# Reading a minibinder's interface with a GIY-YIG nuclease family protein

The target is a GIY-YIG nuclease family protein from Alphaproteobacteria. Its binding site is a helical patch flanked by loops, and the binder is a 71-residue miniprotein with three helices.

Target sequence: MPREARKAAVNAYKDRAVEAGIYAIRCAATGETWVGGAPDLPAIRNRLWFTLRLGTNTHRTLQDAWNRHGADAFAFEIVERLDEEASGYVRDRAMREHLTRWADRLGAVRI

Starting binder: SKLTREEYKKKTGDVFYEFMKDQYSQGFSLAEIKKIVKELLQERKDTMSDEEFSRFKEVRDESIEEFLAAN

In silico complex, binder last:
Amino acid sequence: MPREARKAAVNAYKDRAVEAGIYAIRCAATGETWVGGAPDLPAIRNRLWFTLRLGTNTHRTLQDAWNRHGADAFAFEIVERLDEEASGYVRDRAMREHLTRWADRLGAVRI
Amino acid sequence: SKLTREEYKKKTGDVFYEFMKDQYSQGFSLAEIKKIVKELLQERKDTMSDEEFSRFKEVRDESIEEFLAAN
Repeated sequence: MPREARKAAVNAYKDRAVEAGIYAIRCAATGETWVGGAPDLPAIRNRLWFTLRLGTNTHRTLQDAWNRHGADAFAFEIVERLDEEASGYVRDRAMREHLTRWADRLGAVRI
Repeated sequence: SKLTREEYKKKTGDVFYEFMKDQYSQGFSLAEIKKIVKELLQERKDTMSDEEFSRFKEVRDESIEEFLAAN
């Protein structure tokens, strides 16, 4: 890839619209589900998978299940995008409300 | 059937290497990838002892050198 095109790709990634929302992590081996909210869904996916692979994720039940069943058993899914331009407070409140609803619906552990 | 020290070190190194490979496929330069992967481990410093952190840094740096040599 030419240097100019690569720089443009990096700049586009850095300036990309961030998508807030609710994600779920599922273990196919057990049916266990974890749900969380994040202001930047692609970024949280990369960070979660890196920390799980490294063994340093702070969500104990998730890390334990990952260690027990292996990476191939796990999937990351976006369950809802919060396409709001509200302030941080309003967005944060909406995020918590939607997270509670999804945790209840899916029988999931909140992370 | 337990992992040897060397097998465990390789498994850890593969985590760093695969992350860098993914960043490279997204268009980041080699210099940028080196910086990103160092920042990512630094963010996790508080989750581990100083000894564990030092061990991860060593493996990270070896993986960076391997990645740069291959690309």

At the outset, the binder's Val15, Phe16, Phe19 and Leu40 gather around target Phe50, with target Arg47, Arg53 and Leu54 also in the interface. All structures here, and all verdicts on binding, are computed rather than measured.

Each step makes one or two substitutions in the binder and compares the variant with the baseline, the best design so far.

## Around helix 2 and its neighbours

With glycine 27 to tryptophan and phenylalanine 56 to threonine, does the binder become less sticky? Loop residue Gly27 grazes target Arg6 and Val10, while Phe56 in helix 3 rests on target Leu54 and Thr56.

Result: Yes, it is predicted to be less sticky. No reliable pose emerges, so contacts cannot show which substitution is responsible.

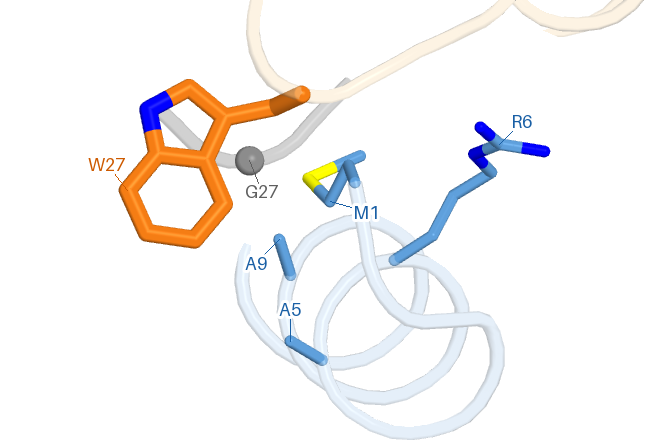
Glycine 27 to tryptophan near target Ala5, Arg6 and Ala9, with the old residue gray, the new one orange and target residues blue. These views use one predicted model apiece and draw its polar contacts as dashes; only those that persist from model to model count as bonds in the text.

Is phenylalanine 16 to leucine with arginine 44 to asparagine an upgrade? Phe16 in helix 1 covers target Phe50 and Leu54. Arg44 in helix 2 touches target Thr51 and hydrogen-bonds to the backbone of target Thr56.

Result: No, a predicted downgrade. The binder's placement is uncertain, but the shorter side chains may fail to reach their partners.

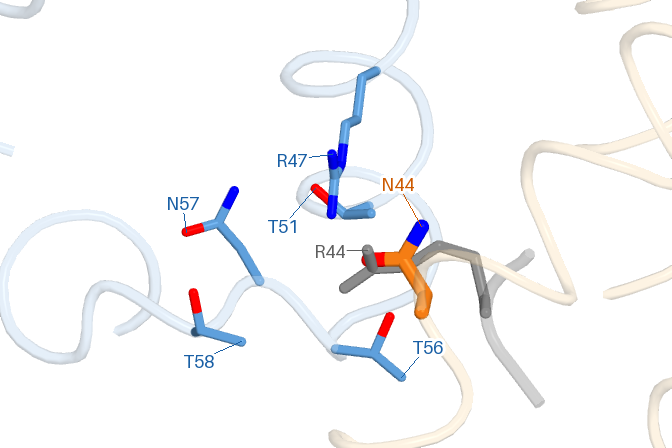
Arginine 44 to asparagine, with target Thr51, Thr56 and Thr58.

If helix 2 carried glutamate 32 to tryptophan and leucine 40 to methionine, would binding get stronger? Glu32 skims target Val10 and Lys14, and Leu40 leans on target Phe50.

Result: No, it is expected to weaken instead. Without a dependable model of the complex, the cause stays open.

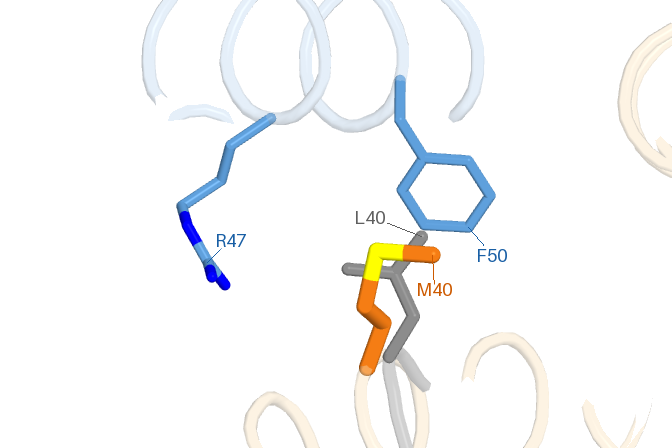
Leucine 40 to methionine near target Arg47 and Phe50, with the variant overlaid on the earlier pose.

Is isoleucine 36 to tyrosine with glutamate 43 to tryptophan bad news for binding? Both sit in helix 2, where Ile36 has no lasting target contact and Glu43 forms a salt bridge with target Arg47.

Result: No, the prediction is good news, and both enter the baseline. The binder shifts, laying Tyr36 against target Arg47 and Phe50, and Trp43 against target Thr58. Binder Phe19 and Gln26 reach target Asn46 and binder Phe28 meets target Arg16, though binder Arg44 leaves target Thr51. Aromatic rings suit both arginine and phenylalanine, so Tyr36 may help, but its effect is not isolated.

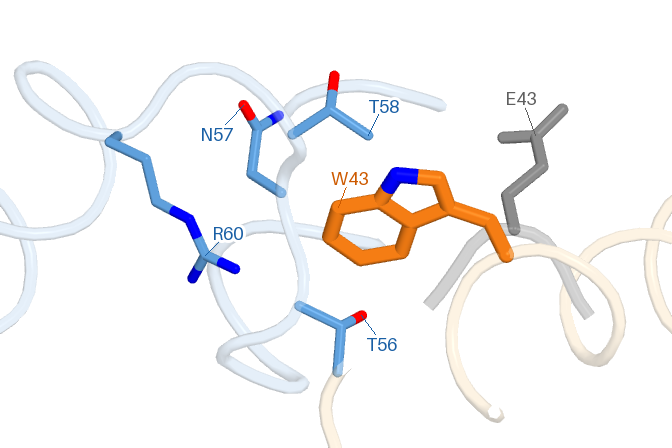
Glutamate 43 to tryptophan near target Thr56, Thr58 and Arg60, with the old binder overlaid on the new pose.

Does threonine 47 to tryptophan make the binder less sticky? This helix 2 threonine has no consistent partner on the target.

Result: Yes, modelled stickiness falls. Trp47 reaches target Thr56 and Asn57, but the binder moves, separating its Gln26 from target Asn46 and its Phe28 from target Arg16. The added packing seems to cost more than it returns.

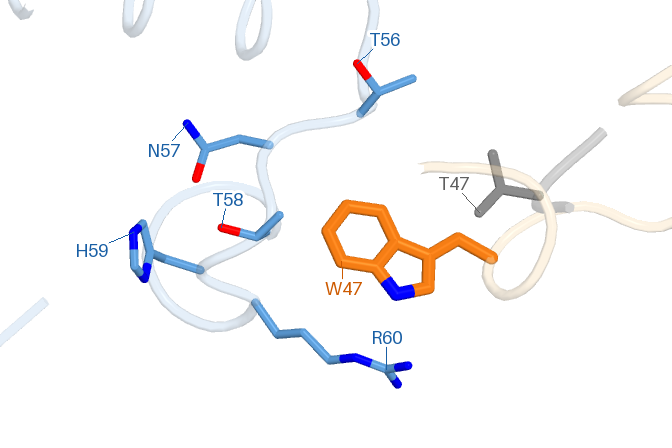
Threonine 47 to tryptophan, with target Thr56, Asn57 and Thr58.

## Helix 1 and the surrounding rim

Is glutamine 26 to lysine an upgrade? At the end of helix 1, Gln26 hydrogen-bonds to target Asn46 and, through its backbone, to target Arg16.

Result: No, a computed downgrade. Lys26 loses both bonds and lies against target Tyr13, as the binder repositions and its Tyr24 meets target Arg6. Lysine's side chain cannot accept hydrogen bonds, and its positive charge may suit this arginine-rich site poorly.

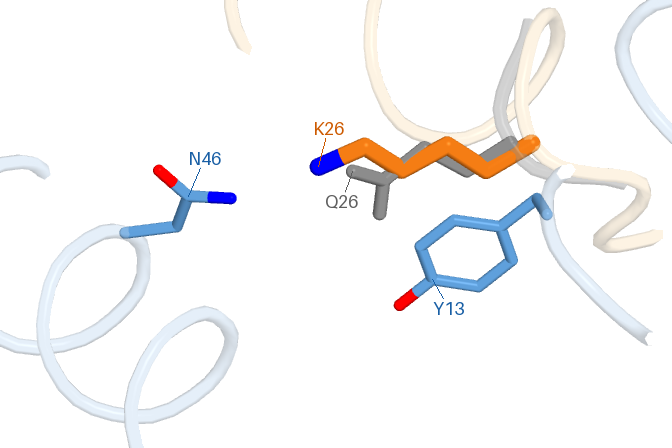
Glutamine 26 to lysine near target Tyr13 and Asn46, with the old binder overlaid on the new pose.

Would valine 15 to isoleucine and aspartate 22 to glutamate, both in helix 1, strengthen binding? Val15 nestles among target Phe50, Arg53 and Leu54, while Asp22 only brushes target Asn46.

Result: Yes, predicted binding gets much stronger, and both are kept. Ile15 holds the same partners, Glu22 settles against target Asn46, and binder Gln23 takes over from Gln26 in hydrogen-bonding to that asparagine. Each substitution adds one carbon, plausibly tightening the fit without changing the chemistry, though their shares are unknown.

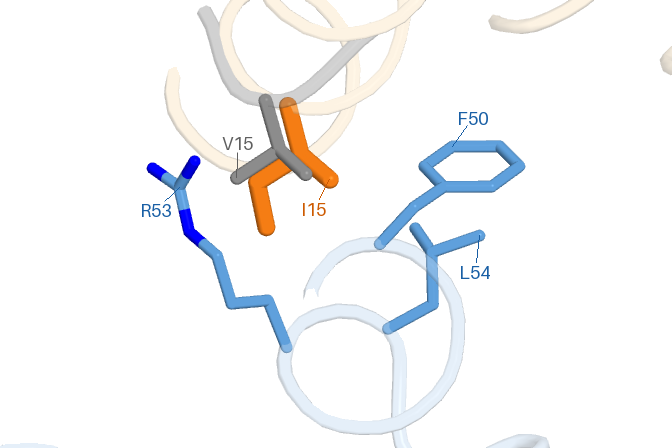
Valine 15 to isoleucine, with target Phe50, Arg53 and Leu54.

Is glutamine 23 to glutamate bad news for binding? Gln23, in helix 1, supplies that hydrogen bond to target Asn46.

Result: No, it is predicted to be good news, and Glu23 joins the baseline. It keeps the bond and adds a salt bridge with target Arg47, while binder Gln26 bonds to the backbone of target Ala43. The shape hardly changes, so the complementary charge is the likely benefit.

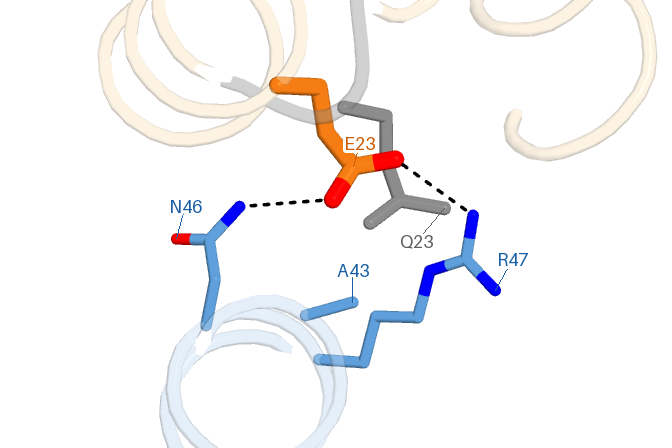
Glutamine 23 to glutamate, with target Ala43, Asn46 and Arg47.

With glutamate 23 to tryptophan and methionine 48 to asparagine, is the binder less sticky? Glu23 links target Asn46 and Arg47, while loop residue Met48 just reaches target Thr56.

Result: Yes, far less sticky in the prediction. Trp23 spreads over target Asn46, Arg47 and Phe50 without the hydrogen bond or salt bridge, and Asn48 finds no stable partner. In the altered pose, binder Phe19 trades target Asn46 and Arg47 for Trp49 and Arg53. Bulk probably replaces the polar pairing poorly, though Asn48 may contribute.

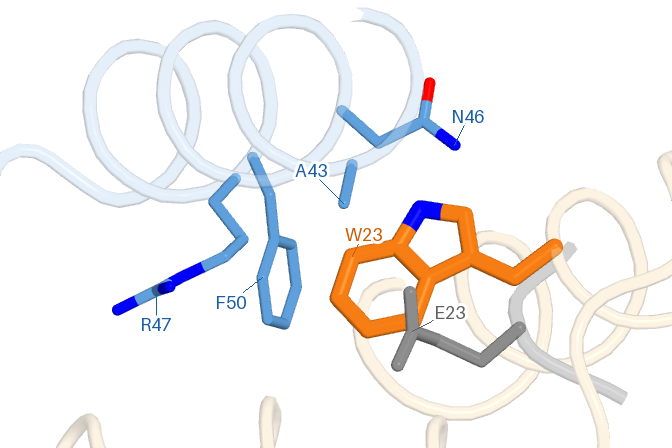
Glutamate 23 to tryptophan, with target Asn46, Arg47 and Phe50.

Is tryptophan 43 to glutamate with phenylalanine 56 to methionine an upgrade? In this baseline, Trp43 no longer touches the target consistently, and Phe56 rests on target Leu54.

Result: Yes, a predicted upgrade, and both carry forward. Met56 still meets target Leu54, and the restored Glu43 has no regular partner. The contacts do not explain the gain.

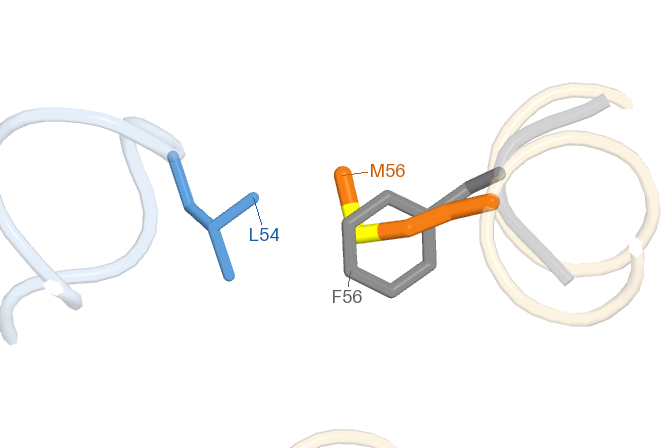
Phenylalanine 56 to methionine, with target Leu54.

## The central face of helix 1

If helix 1 carried phenylalanine 19 to isoleucine and tyrosine 24 to methionine, would binding get stronger? Phe19 lies across target Asn46, Arg47 and Phe50, with a backbone hydrogen bond to the asparagine. Tyr24 currently has no persistent target contact.

Result: No, computed binding weakens sharply, and no trustworthy pose remains. Losing the central ring is the likelier cause, though the pair cannot prove it.

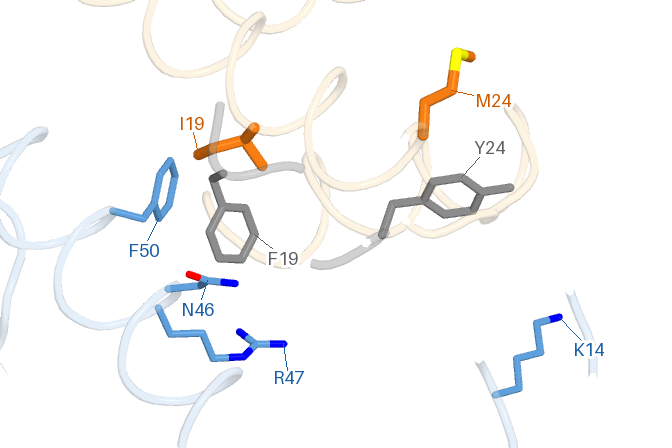
Phenylalanine 19 to isoleucine and tyrosine 24 to methionine, with target Asn46, Arg47 and Phe50.

Is phenylalanine 19 to glutamine with glutamate 22 to phenylalanine bad news? Both old residues touch target Asn46, and Phe19 also covers target Arg47 and Phe50.

Result: Yes, very bad news for predicted binding. Gln19 retains only target Phe50. Phe22 still touches target Asn46, but binder Glu23 loses its hydrogen bond there, and binder Gln26 loses those to target Arg16 and Pro42. The original packing may hold these polar neighbours in register.

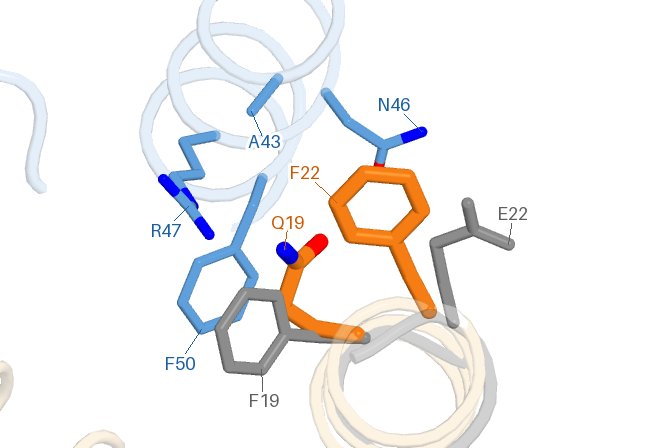
Phenylalanine 19 to glutamine and glutamate 22 to phenylalanine near target Asn46 and Phe50, with the old binder overlaid on the new pose.

## Along helix 1 and into the loop

Do isoleucine 15 to lysine and glutamine 26 to phenylalanine make the binder less sticky? Ile15 sits among target Phe50, Arg53 and Leu54. Gln26 hydrogen-bonds to target Arg16 and the backbone of target Pro42 and Ala43.

Result: Yes, it is modelled as far less sticky. The pose changes, and Lys15 leaves target Phe50, keeping Leu54 and bonding to the backbone of Arg53. Phe26 merely rests on target Asn46. Both likely mismatch their surroundings, putting charge on a greasy patch and a ring among polar groups.

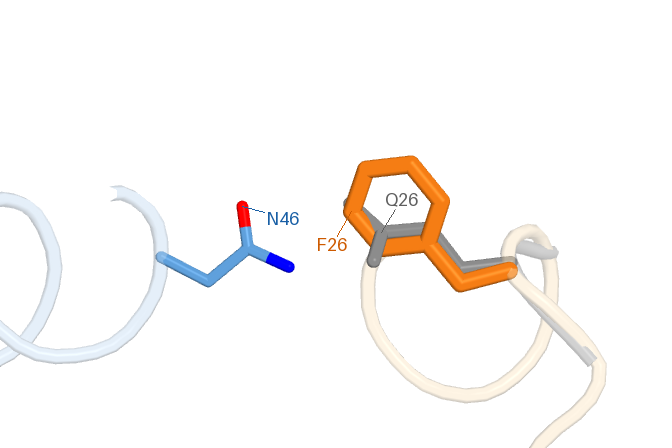
Glutamine 26 to phenylalanine near target Asn46, with the old binder overlaid on the new pose.

Is phenylalanine 28 to arginine with tyrosine 36 to leucine an upgrade? Loop residue Phe28 contacts target Arg16 and Ala43, while Tyr36 covers target Arg47 and Phe50.

Result: No, a predicted downgrade. In a shifted pose, Arg28 hydrogen-bonds to target Arg6 and Tyr13 but sits near the positive charges of target Arg16 and Arg47. Leu36 scarcely reaches that Arg47, and binder Glu23 loses its salt bridge. Repulsion and lost aromatic packing could both matter.

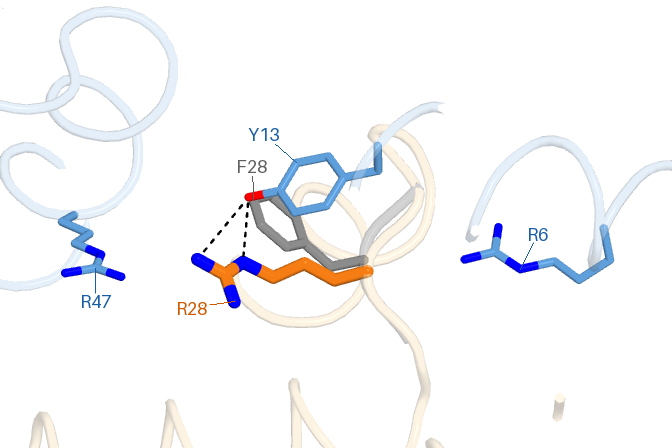
Phenylalanine 28 to arginine near target Arg6, Tyr13 and Arg47, with the old binder overlaid on the new pose.

Would threonine 12 to valine strengthen binding? Thr12, in helix 1, makes only glancing contact with target Leu54.

Result: No, predicted binding stays about the same, and the baseline keeps Thr12. The similarly sized valine makes the same faint contact, probably too little for its greasiness to count.

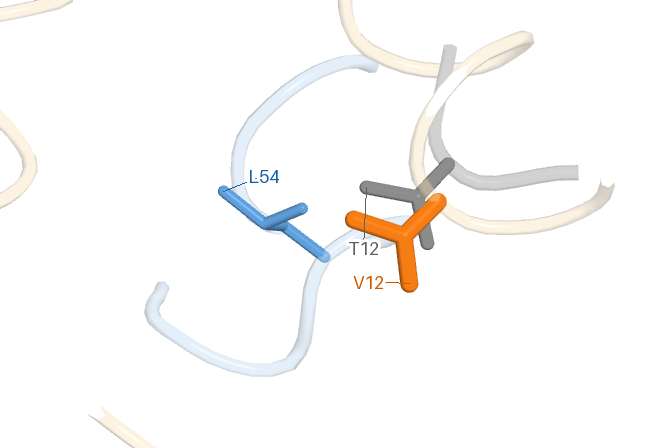
Threonine 12 to valine, with target Leu54.

Is glutamate 22 to glycine with glutamine 26 to leucine bad news? Glu22 leans on target Asn46, and Gln26 bonds to target Arg16, Pro42 and Ala43.

Result: Yes, the prediction is bad news. Gly22 nearly loses target Asn46, and Leu26 touches target Pro42 and Ala43 without hydrogen bonds. Binder Phe28, Tyr36 and Leu40 also lose packing. The missing bonds and glycine's tendency to loosen helices are both plausible causes.

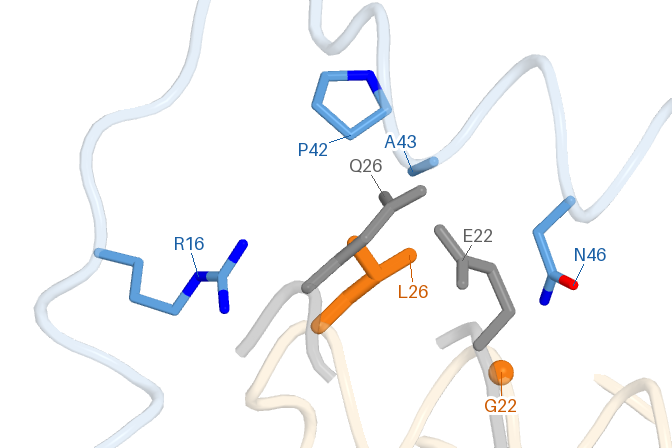
Glutamine 26 to leucine and glutamate 22 to glycine, with target Arg16, Pro42, Ala43 and Asn46.

With isoleucine 15 to methionine and phenylalanine 19 to tyrosine, is the binder less sticky? Both old residues touch target Phe50, Ile15 toward target Arg53 and Leu54, and Phe19 toward target Asn46 and Arg47.

Result: Yes, computed stickiness drops greatly. Met15 keeps the same partners, but Tyr19 loses target Arg47 and the backbone bond to target Asn46. The binder shifts and its Glu23 salt bridge breaks. There may be little room for tyrosine's hydroxyl, although the flexible methionine could share the blame.

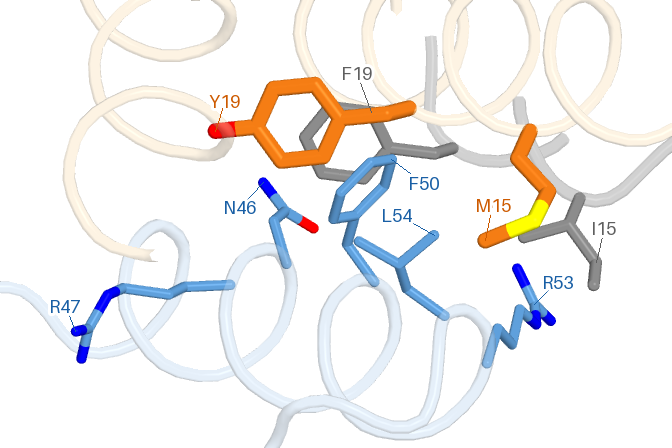
Phenylalanine 19 to tyrosine and isoleucine 15 to methionine, with target Asn46, Arg47, Phe50 and Leu54.

Is isoleucine 15 to tyrosine with glutamine 26 to tyrosine an upgrade? Ile15 meets target Phe50, Arg53 and Leu54, and Gln26 bonds to target Arg16, Pro42 and Ala43.

Result: No, a modelled downgrade. Both tyrosines keep those neighbours, but the bonds to target Pro42 and Ala43 vanish, and binder Phe28, Tyr36 and Arg44 lose packing. The larger rings may prop the surfaces apart.

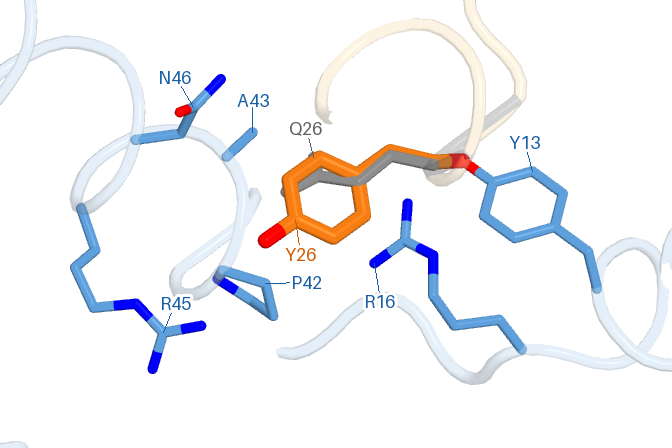
Glutamine 26 to tyrosine near target Arg16, Pro42 and Ala43, with the old binder overlaid on the new pose.

If the binder carried glutamine 26 to tryptophan alone, would binding get stronger? Gln26 bonds to target Arg16 and the target backbone at Pro42 and Ala43.

Result: No, it is expected to weaken. Trp26 keeps its backbone bond to target Arg16 and touches target Pro42, but the bonds to the target backbone disappear. Binder Phe19 loses its bond to target Asn46, and binder Phe28 leaves target Arg16. Glutamine's slender amide appears to fit better than a large ring.

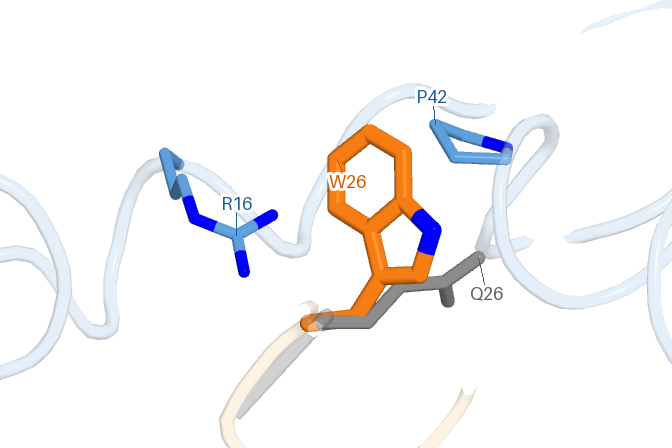
Glutamine 26 to tryptophan near target Arg16 and Pro42, with the old binder overlaid on the new pose.

## The whole interface

The best design differs from the start at Ile15, Glu22, Glu23, Tyr36 and Met56. It is predicted to bind far better, with a confidently modelled interface.

Best binder: SKLTREEYKKKTGDIFYEFMKEEYSQGFSLAEIKKYVKELLQERKDTMSDEEFSRMKEVRDESIEEFLAAN

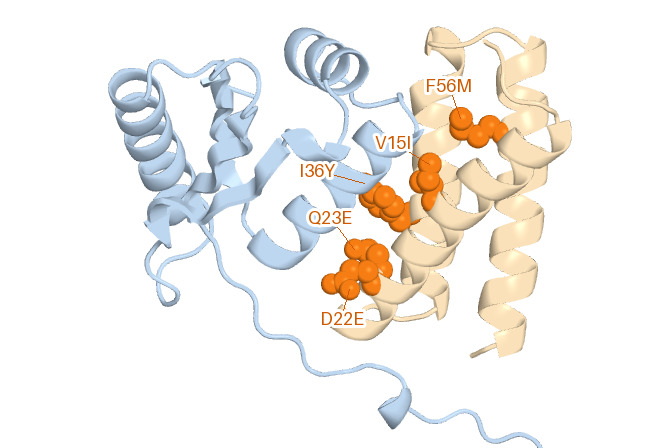
The final complex, with the target pale blue, the binder pale orange and side chains that differ from the start as orange spheres.

The predictions favor a hydrophobic cluster around target Phe50 and Leu54, built from binder Ile15, Phe16, Phe19, Tyr36, Leu40 and Met56. Position 15 seems to suit a medium, branched side chain and position 19 a plain aromatic ring. Every variant replacing Phe19 fares far worse, though each carries a second substitution.

Beside that cluster, they favor matched polar groups on the binder: Glu22 against target Asn46, a negative Glu23 linking target Asn46 and Arg47, and the Gln26 amide at the backbone of target Pro42 and Ala43. At the edges, binder Phe28 lays a ring on target Arg16, and the long binder Arg44 reaches the backbone of target Thr56.

They disfavor new positive charge near the target's arginines, greasy or bulky replacements at binder positions 23 and 26, and large rim residues that win a local contact while pulling the rest of the interface out of place.